# A nanobody against a putative quinol monooxygenase

The target was a putative quinol monooxygenase from Sediminibacterium.

Target sequence: MSQYALNTRFSAHPDKGDELLSLLMKANNIVSAAKGCRLYLISHEAEDKDVFWVNELWDTREDHAISLALDGSKELMVEAAHILAHEPKQVVLTPVGGKGAEG

Starting nanobody, numbered sequentially along the chain: QVQLVESGGRLVQTGGSLRLSCAASGDLSSINAMGWFRQAPGKEREFVAAIGLRTGRTYYADSVAGRFTISRDNAKNTVALQMNSLKPEDTAIYYCAAISLRDIPDFKLYWGQGTQVTVSS

Predicted starting complex, target first:
Amino acid sequence: MSQYALNTRFSAHPDKGDELLSLLMKANNIVSAAKGCRLYLISHEAEDKDVFWVNELWDTREDHAISLALDGSKELMVEAAHILAHEPKQVVLTPVGGKGAEG
Amino acid sequence: QVQLVESGGRLVQTGGSLRLSCAASGDLSSINAMGWFRQAPGKEREFVAAIGLRTGRTYYADSVAGRFTISRDNAKNTVALQMNSLKPEDTAIYYCAAISLRDIPDFKLYWGQGTQVTVSS
């Protein structure tokens, strides 16, 4: 089975970056318990502490889908609505190689 | 446009076994996983088990691990939950669910109507 990756850009309201980081760390706690999550890297843009990127790597798309249904995930999405300036921008990716890739 | 129909819920005694079934119909092309959630009276709906439709990988809540087994029958688009060593704490309405990741960032859960499981002392 090919791996499944996502690259998501989250924009917080001005000066809400610390709140967004706290929320993303709670999301990390949920996905760290999920089998198949290989990477959940949280970064902010070097020049903007209110804008975050999350790079995810999963063994399968199905593992990722199930993680969204785990207890706590819905509550985090509700909290995000008050922190985010707009809908996140997400790109779904198929890993094809390189250091850190399976294989 | 996914329909889920549960069956198999009934009264059983502590220590007993029960098998639930869920038949899926409609447009299943975007469904990545199916599973079961449950809701006891006065409590929130909680995750029980899930299975990936392509991989067959299974997930279980800690409270049911080792006692429940989720499986699928691809020929009938059905998912089953075998529940063994049942406890009164397992009493709940059990809901079948389907998990869809269609397009970025679309995420959707489809729900069945539920089937009652009652475990008596």
């Amino acid at each position: 089975m090919s791996q499944y990756a996502l690259n998501t850009r989250f924009s917080a309201h001005p000066d809400k970056g610390d709140e967004l980081l706290s929320l993303l760390m709670k999301a990390n706690n949920i996905v760290s318990a999920a089998k198949g999550c290989r990477l959940y890297l949280i970064s902010h843009e070097a020049e903007d502490k209110d804008v975050f990127w999350v790079n995810e790597l999963w063994d399968t798309r199905e593992d990722h889908a199930i993680s969204l249904a785990l207890d706590g995930s819905k509550e985090l999405m509700v909290e995000a609505a008050h922190i985010l300036a707009h809908e996140p921008k997400q790109v779904v990716l198929t890993p094809v190689g390189g250091k850190g890739a399976e294989g | 446009q996914v329909q889920l129909v549960e069956s198999g819920g009934r009264l059983v005694q502590t220590g007993g076994s029960l098998r639930l079934s869920c038949a899926a119909s409609g447009d299943l092309s975007s469904i990545n996983a199916m599973g079961w959630f449950r809701q006891a009276p006065g409590k929130e709906r909680e995750f029980v088990a899930a299975i990936g439709l392509r991989t067959g990988r299974t997930y279980y809540a800690d409270s049911v691990a080792g006692r429940f087994t989720i499986s699928r029958d691809n020929a009938k688009n059905t998912v089953a939950l075998q529940m063994n060593s049942l406890k009164p704490e397992d009493t709940a309405i059990y809901y079948c669910a389907a998990i869809s990741l269609r397009d970025i960032p679309d995420f959707k859960l489809y729900w069945g109507q539920g089937t009652q499981v009652t475990v008596s002392s």

None of these binders was made or tested, and every structure and binding effect is a computed prediction.

## CDR2 and the neighboring loops

In round 1, scoring G52R+Y59G suggested poorer binding than the starting design, which served as the baseline. In the binder's CDR2, G52 had only grazed target E62 and I66. Binder Y59 had rested against target K35, D63 and I66, hydrogen bonding to D63 and the K35 backbone. The variant had no reliable pose. Either crowding by arginine or loss of the tyrosine could have been responsible.

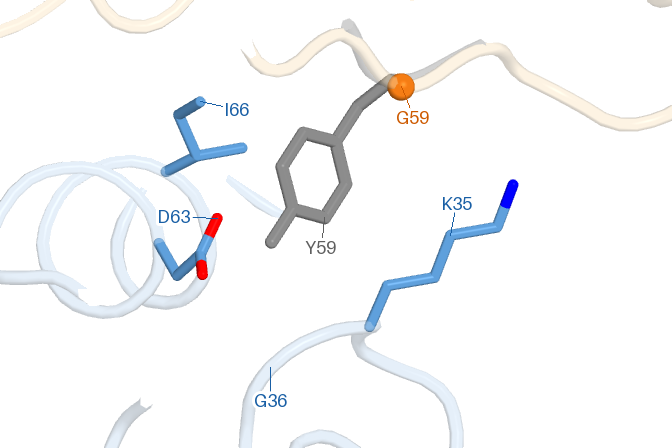
Y59G laid onto the earlier pose near target K35, D63 and I66, with the old side chain gray, the new one orange and target residues blue. These views use one predicted model apiece and draw its polar contacts as dashes; the text counts only contacts that most of the models share.

In round 2, I104V+F107M yielded a binder predicted to grip about as firmly as the baseline, which stayed in place. In CDR3, valine kept the isoleucine's contact with target V92 and also met Q90, while methionine replaced phenylalanine against target L68. Binder L101 lost its packing against target R61. This patch seemed to accept other hydrophobic shapes.

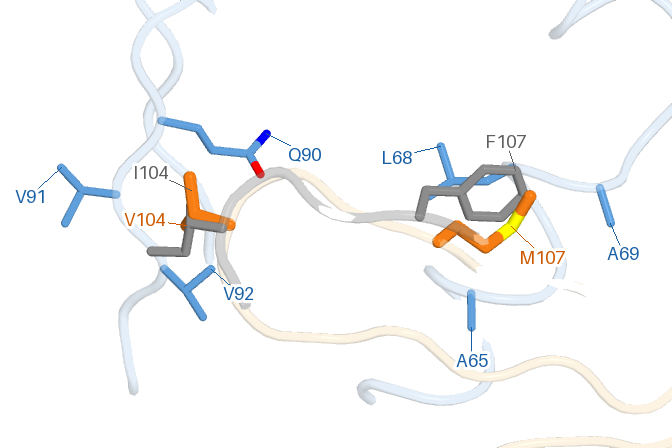
I104V+F107M beside target L68, Q90 and V92.

With Y59W+L109I in round 3, predicted binding weakened, and no dependable pose emerged. Tryptophan is larger than tyrosine and lacks its hydroxyl, so it may have fitted poorly between target K35 and D63. Binder L109, in CDR3, had only brushed target A69, but its swap could not be ruled out as a cause.

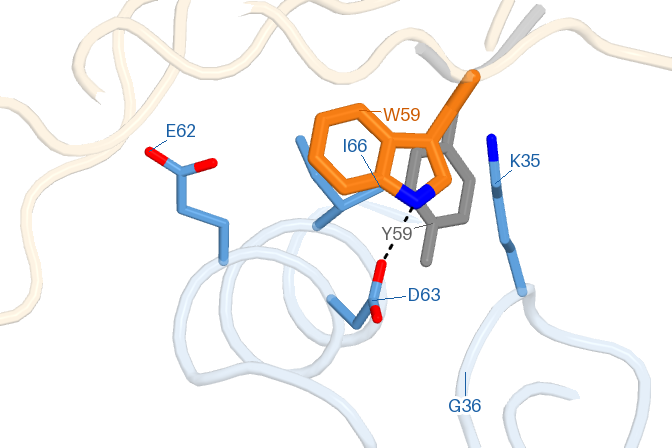
Y59W near target K35, D63 and I66.

In round 4, scoring M34L suggested essentially unchanged binding, and the baseline stood. Neither residue at this CDR1 position touched the target consistently. Elsewhere, binder F37 lost contact with target A69, binder I99 with target I66, and binder R57 lost its salt bridge to target D59, all at no apparent net cost.

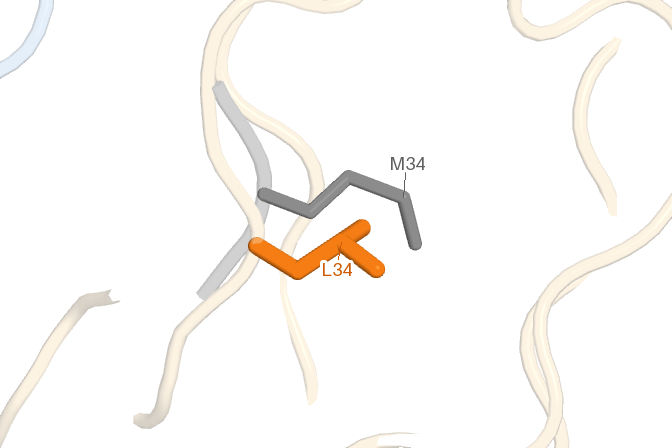
M34L, with no target residue close enough to be drawn.

In round 5, G52L+L101D yielded a binder expected to grip less firmly than the baseline. Its placement was uncertain. Binder L101 had lain along target R61, H64 and A65, with a backbone hydrogen bond to R61. Aspartate put a charge on that hydrophobic contact, while leucine added bulk where glycine had none. Either might have disrupted the fit.

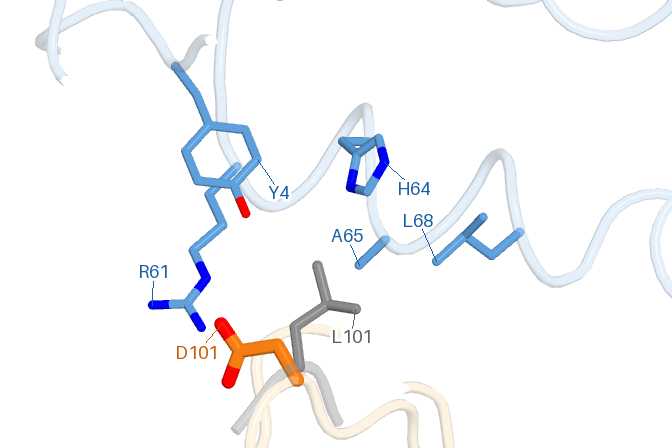
L101D laid onto the earlier pose near target R61, H64 and A65.

With R54E in round 6, predicted binding weakened. Binder R54, in CDR2, had leaned against target E62 and hydrogen bonded to it through the backbone. Glutamate brought a like charge toward E62, a possible liability in this design, but the model gave no trustworthy pose in which to check that. The starting design remained the baseline.

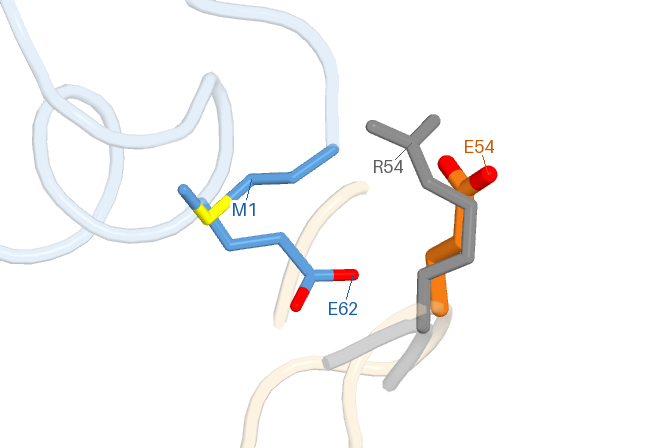
R54E near target M1 and E62.

## The helix around target R61 and its flanks

In round 7, scoring N32R suggested much better binding, and the variant became the baseline. In CDR1, asparagine had touched target E62 and A65. Arginine kept both and also reached target R61, despite their like charges. Binder D103 gained a salt bridge to R61, while binder L101 stopped packing against it. Arginine's long aliphatic stem may have covered this face of the helix more fully.

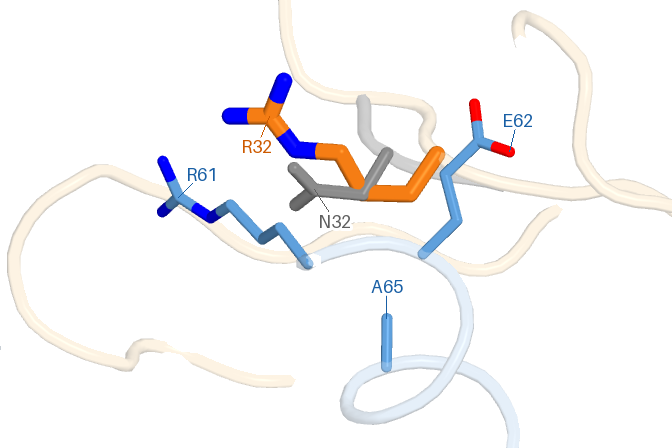
N32R beside target R61, E62 and A65.

In round 8, R57I+Y59V yielded a binder predicted to grip far less firmly than the baseline, with no settled pose. Binder R57 had contacted target K35 and formed salt bridges with target D59 and D63, and binder Y59 had also bonded to D63. Two branched hydrocarbon side chains could supply none of this polar chemistry, which probably explained the decline.

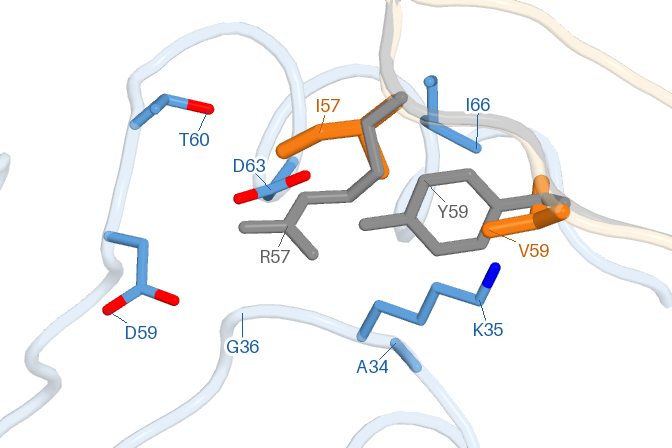
R57I+Y59V laid onto the earlier pose near target K35, D59, D63 and I66.

With P105K in round 9, predicted binding weakened sharply. Binder P105, in CDR3, had sat against V92 on a target strand. The lysine variant could not be placed reliably, perhaps because a long, charged side chain was a poor match for that nonpolar spot.

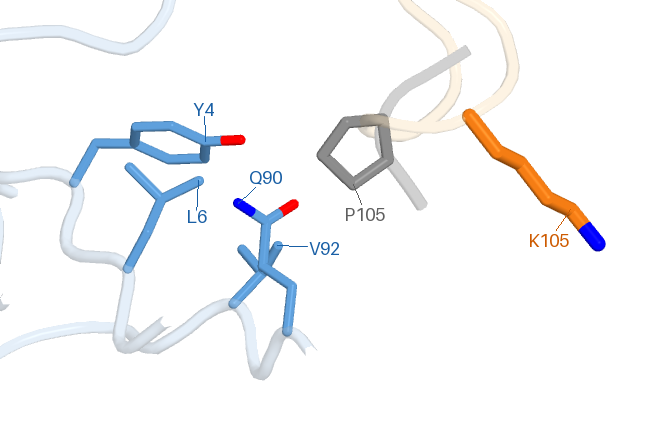
P105K laid onto the earlier pose near target Y4, L6, Q90 and V92.

In round 10, scoring R32L+R54E suggested better binding, and both swaps were carried forward. Binder L32 kept the contacts with target R61 and A65, gave up E62, and removed the like-charge pairing with R61. Binder E54 retained the backbone hydrogen bond to target E62, although it now sat near a like charge and no longer touched target M1. Binder T55 lost contact with target T60.

R54E alone had fared worse in round 6, so leucine was the likelier source of the gain, but it was not tested alone. Glutamate's effect appeared to depend on the surrounding design.

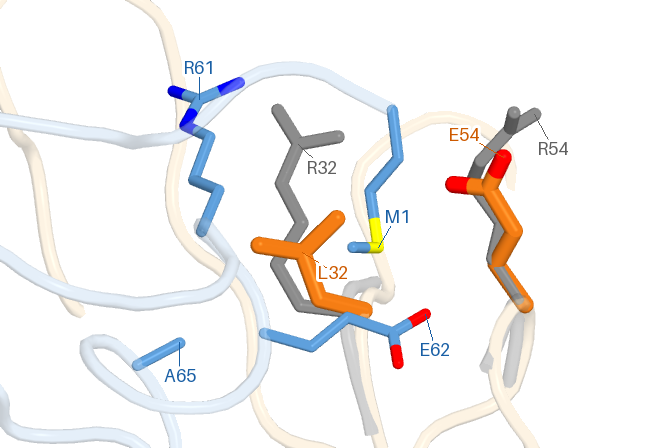
R32L+R54E near target M1, R61, E62 and A65.

## The surface from target K35 to A65

In round 11, Y59G yielded a binder predicted to grip far less firmly than the baseline, and its pose was unresolved. Binder Y59 had spanned target A34, K35, D63 and I66, hydrogen bonding to D63 and the K35 backbone. This swap isolated the tyrosine, whose combination of a flat ring and a hydroxyl appeared to tie the target's loop and helix to the binder.

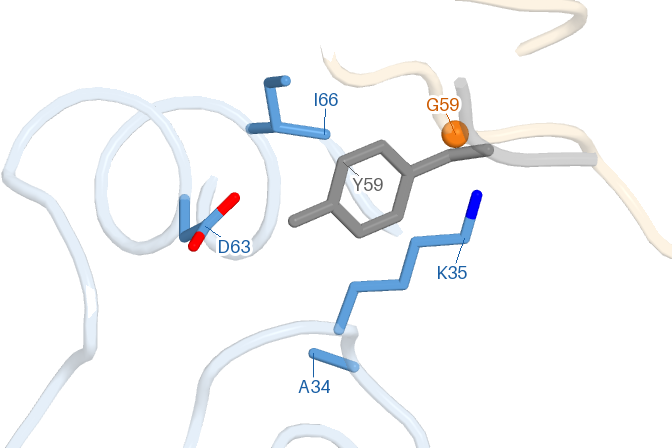
Y59G near target A34, K35, D63 and I66.

With E54S+P105A in round 12, predicted binding held roughly steady, and neither swap was kept. Binder S54 preserved the backbone bond to target E62 without the like charge, and binder T55 regained target T60. Binder A105 lost the proline's steady contact with target V92. Unless the swaps offset each other, that contact was dispensable, and round 9 reflected lysine's presence more than proline's absence.

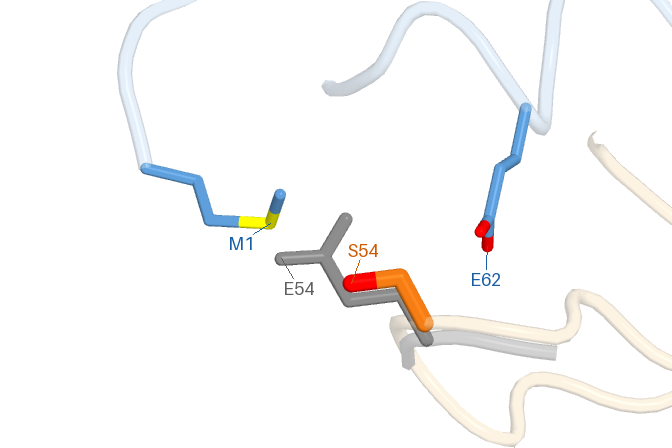
E54S near target M1 and E62.

In round 13, scoring L32P+R57E suggested much poorer binding, with no credible pose. Proline removed the leucine that had covered target R61 and A65 and constrained the CDR1 backbone. Glutamate reversed the charge of binder R57, which had paired with target D59 and D63. Repulsion there was plausible, though the two effects could not be separated.

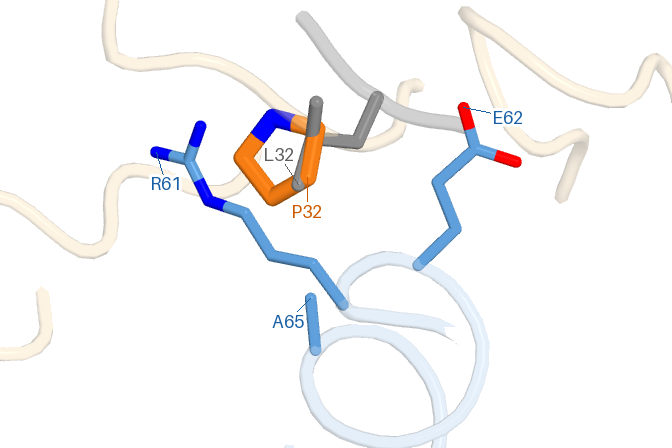
L32P beside target R61, E62 and A65.

In round 14, L32D yielded a binder expected to grip less firmly than the baseline. Aspartate still touched target R61 and A65 and even added a salt bridge to R61. Binder L101 regained its packing against R61, and binder F107 traded target A69 for M77. However, binder R57 lost its salt bridge to target D59, and binder R102 its backbone bond to R61. Nonpolar coverage at position 32 seemed to be worth more than charge pairing.

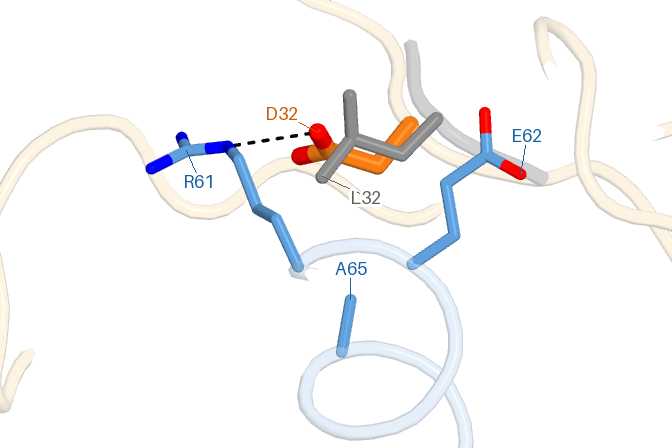
L32D beside target R61, E62 and A65.

## CDR2 and CDR3 along the helix

With A50E+T58V in round 15, predicted binding weakened greatly, and the model found no convincing arrangement. In CDR2, A50 had nestled against target I66, and T58 had made a backbone hydrogen bond to target K35. Valine could in principle keep a backbone bond, so a bulky charge beside I66 was the more likely problem, although neither swap was tried alone.

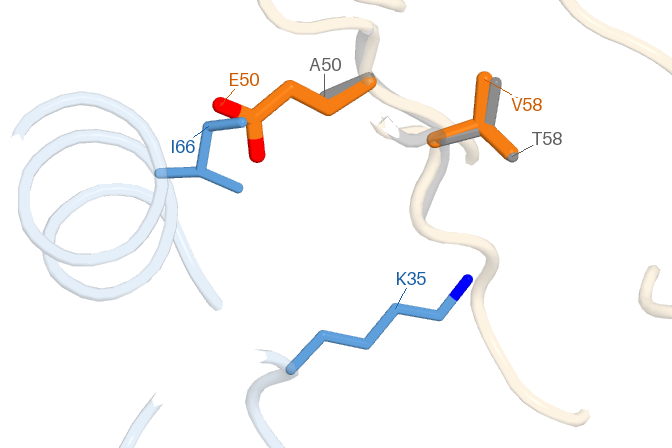
A50E+T58V laid onto the earlier pose near target K35 and I66.

In round 16, scoring T55S+D103E suggested better binding, and the pair entered the baseline. In CDR2, serine kept the threonine's backbone and side-chain hydrogen bonds to target E62. In CDR3, D103 had formed a salt bridge with target R61, whereas the longer glutamate made only glancing contact. These contacts did not explain the gain, and neither swap could be credited individually.

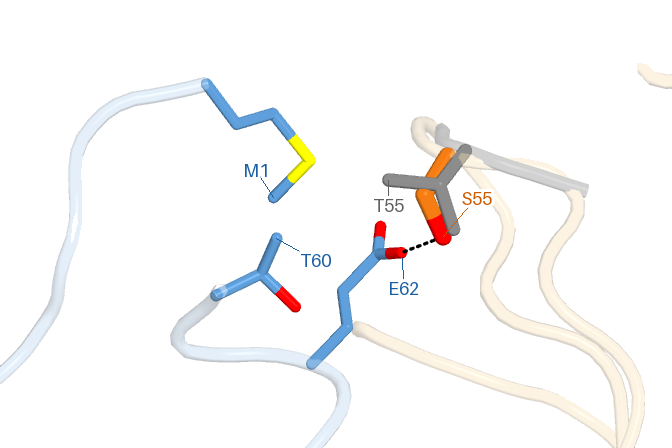
T55S near target M1, T60 and E62.

In round 17, A50P+I99V yielded a binder predicted to grip less firmly than the baseline. Binder P50 still met target I66. In CDR3, I99 had spanned target A65, I66 and A69, but the shorter valine reached only A65. Binder L109 picked up A69, while binder Y59 lost its hydrogen bonds to target D63 and the K35 backbone. Thinner packing and a disturbed tyrosine could both have contributed.

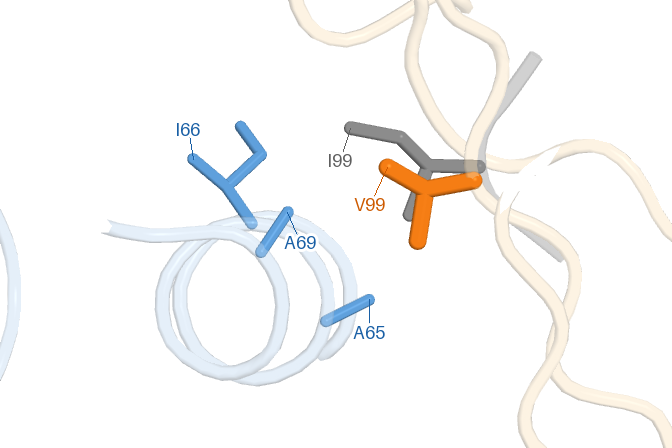
I99V beside target A65, I66 and A69.

With L32F+R102S in round 18, predicted binding weakened sharply, leaving no reliable pose. Phenylalanine may have been too bulky for the leucine's place against target R61 and A65. Binder R102 had made a backbone hydrogen bond to R61, and serine might have altered the CDR3 conformation that supported it. The cause remained unassigned.

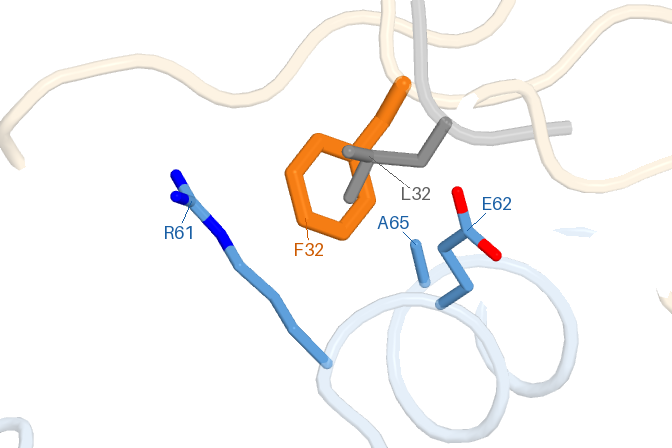
L32F beside target R61, E62 and A65.

## The interface as a whole

The best design was that of round 16, which differed from the start by N32L+R54E+T55S+D103E. It was predicted to bind far better than the starting nanobody, with a confidently modelled interface.

Final sequence: QVQLVESGGRLVQTGGSLRLSCAASGDLSSILAMGWFRQAPGKEREFVAAIGLESGRTYYADSVAGRFTISRDNAKNTVALQMNSLKPEDTAIYYCAAISLREIPDFKLYWGQGTQVTVSS

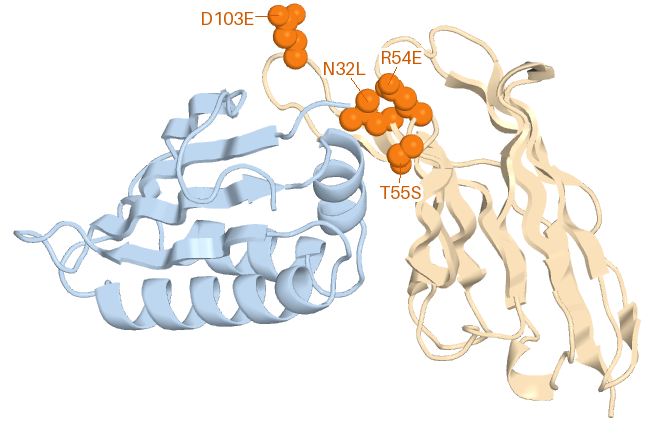
The final complex, with the target pale blue, the binder pale orange and side chains that differ from the start as orange spheres.

The predictions favored a binder that covered the target helix from R61 to A69 with nonpolar side chains and met its acidic residues with polar ones. Binder position 32 did best with an aliphatic surface against target R61 and A65, supplied by leucine or the stem of arginine. Aspartate did worse than leucine despite its salt bridge. A small A50 against target I66, I99 across the helix and L101 against target A65 completed the cover, although swaps at these binder positions were only tried in pairs.

In CDR2, the predictions favored keeping Y59 between target K35 and D63, as every variant that replaced it fared worse. They also favored a positive R57 facing target D59 and D63, again on evidence from paired swaps. Target E62 was held by the backbone of binder residues 53 to 55 and by a small hydroxyl side chain at 55, while the preference at 54 depended on context. Near target L68 and V92, modest hydrophobic changes at binder positions 104, 105 and 107 appeared tolerable.

The predictions argued against lysine at binder position 105 and, less certainly, against bulk at 52, acids at 50, 57 or 101, and proline or phenylalanine at 32.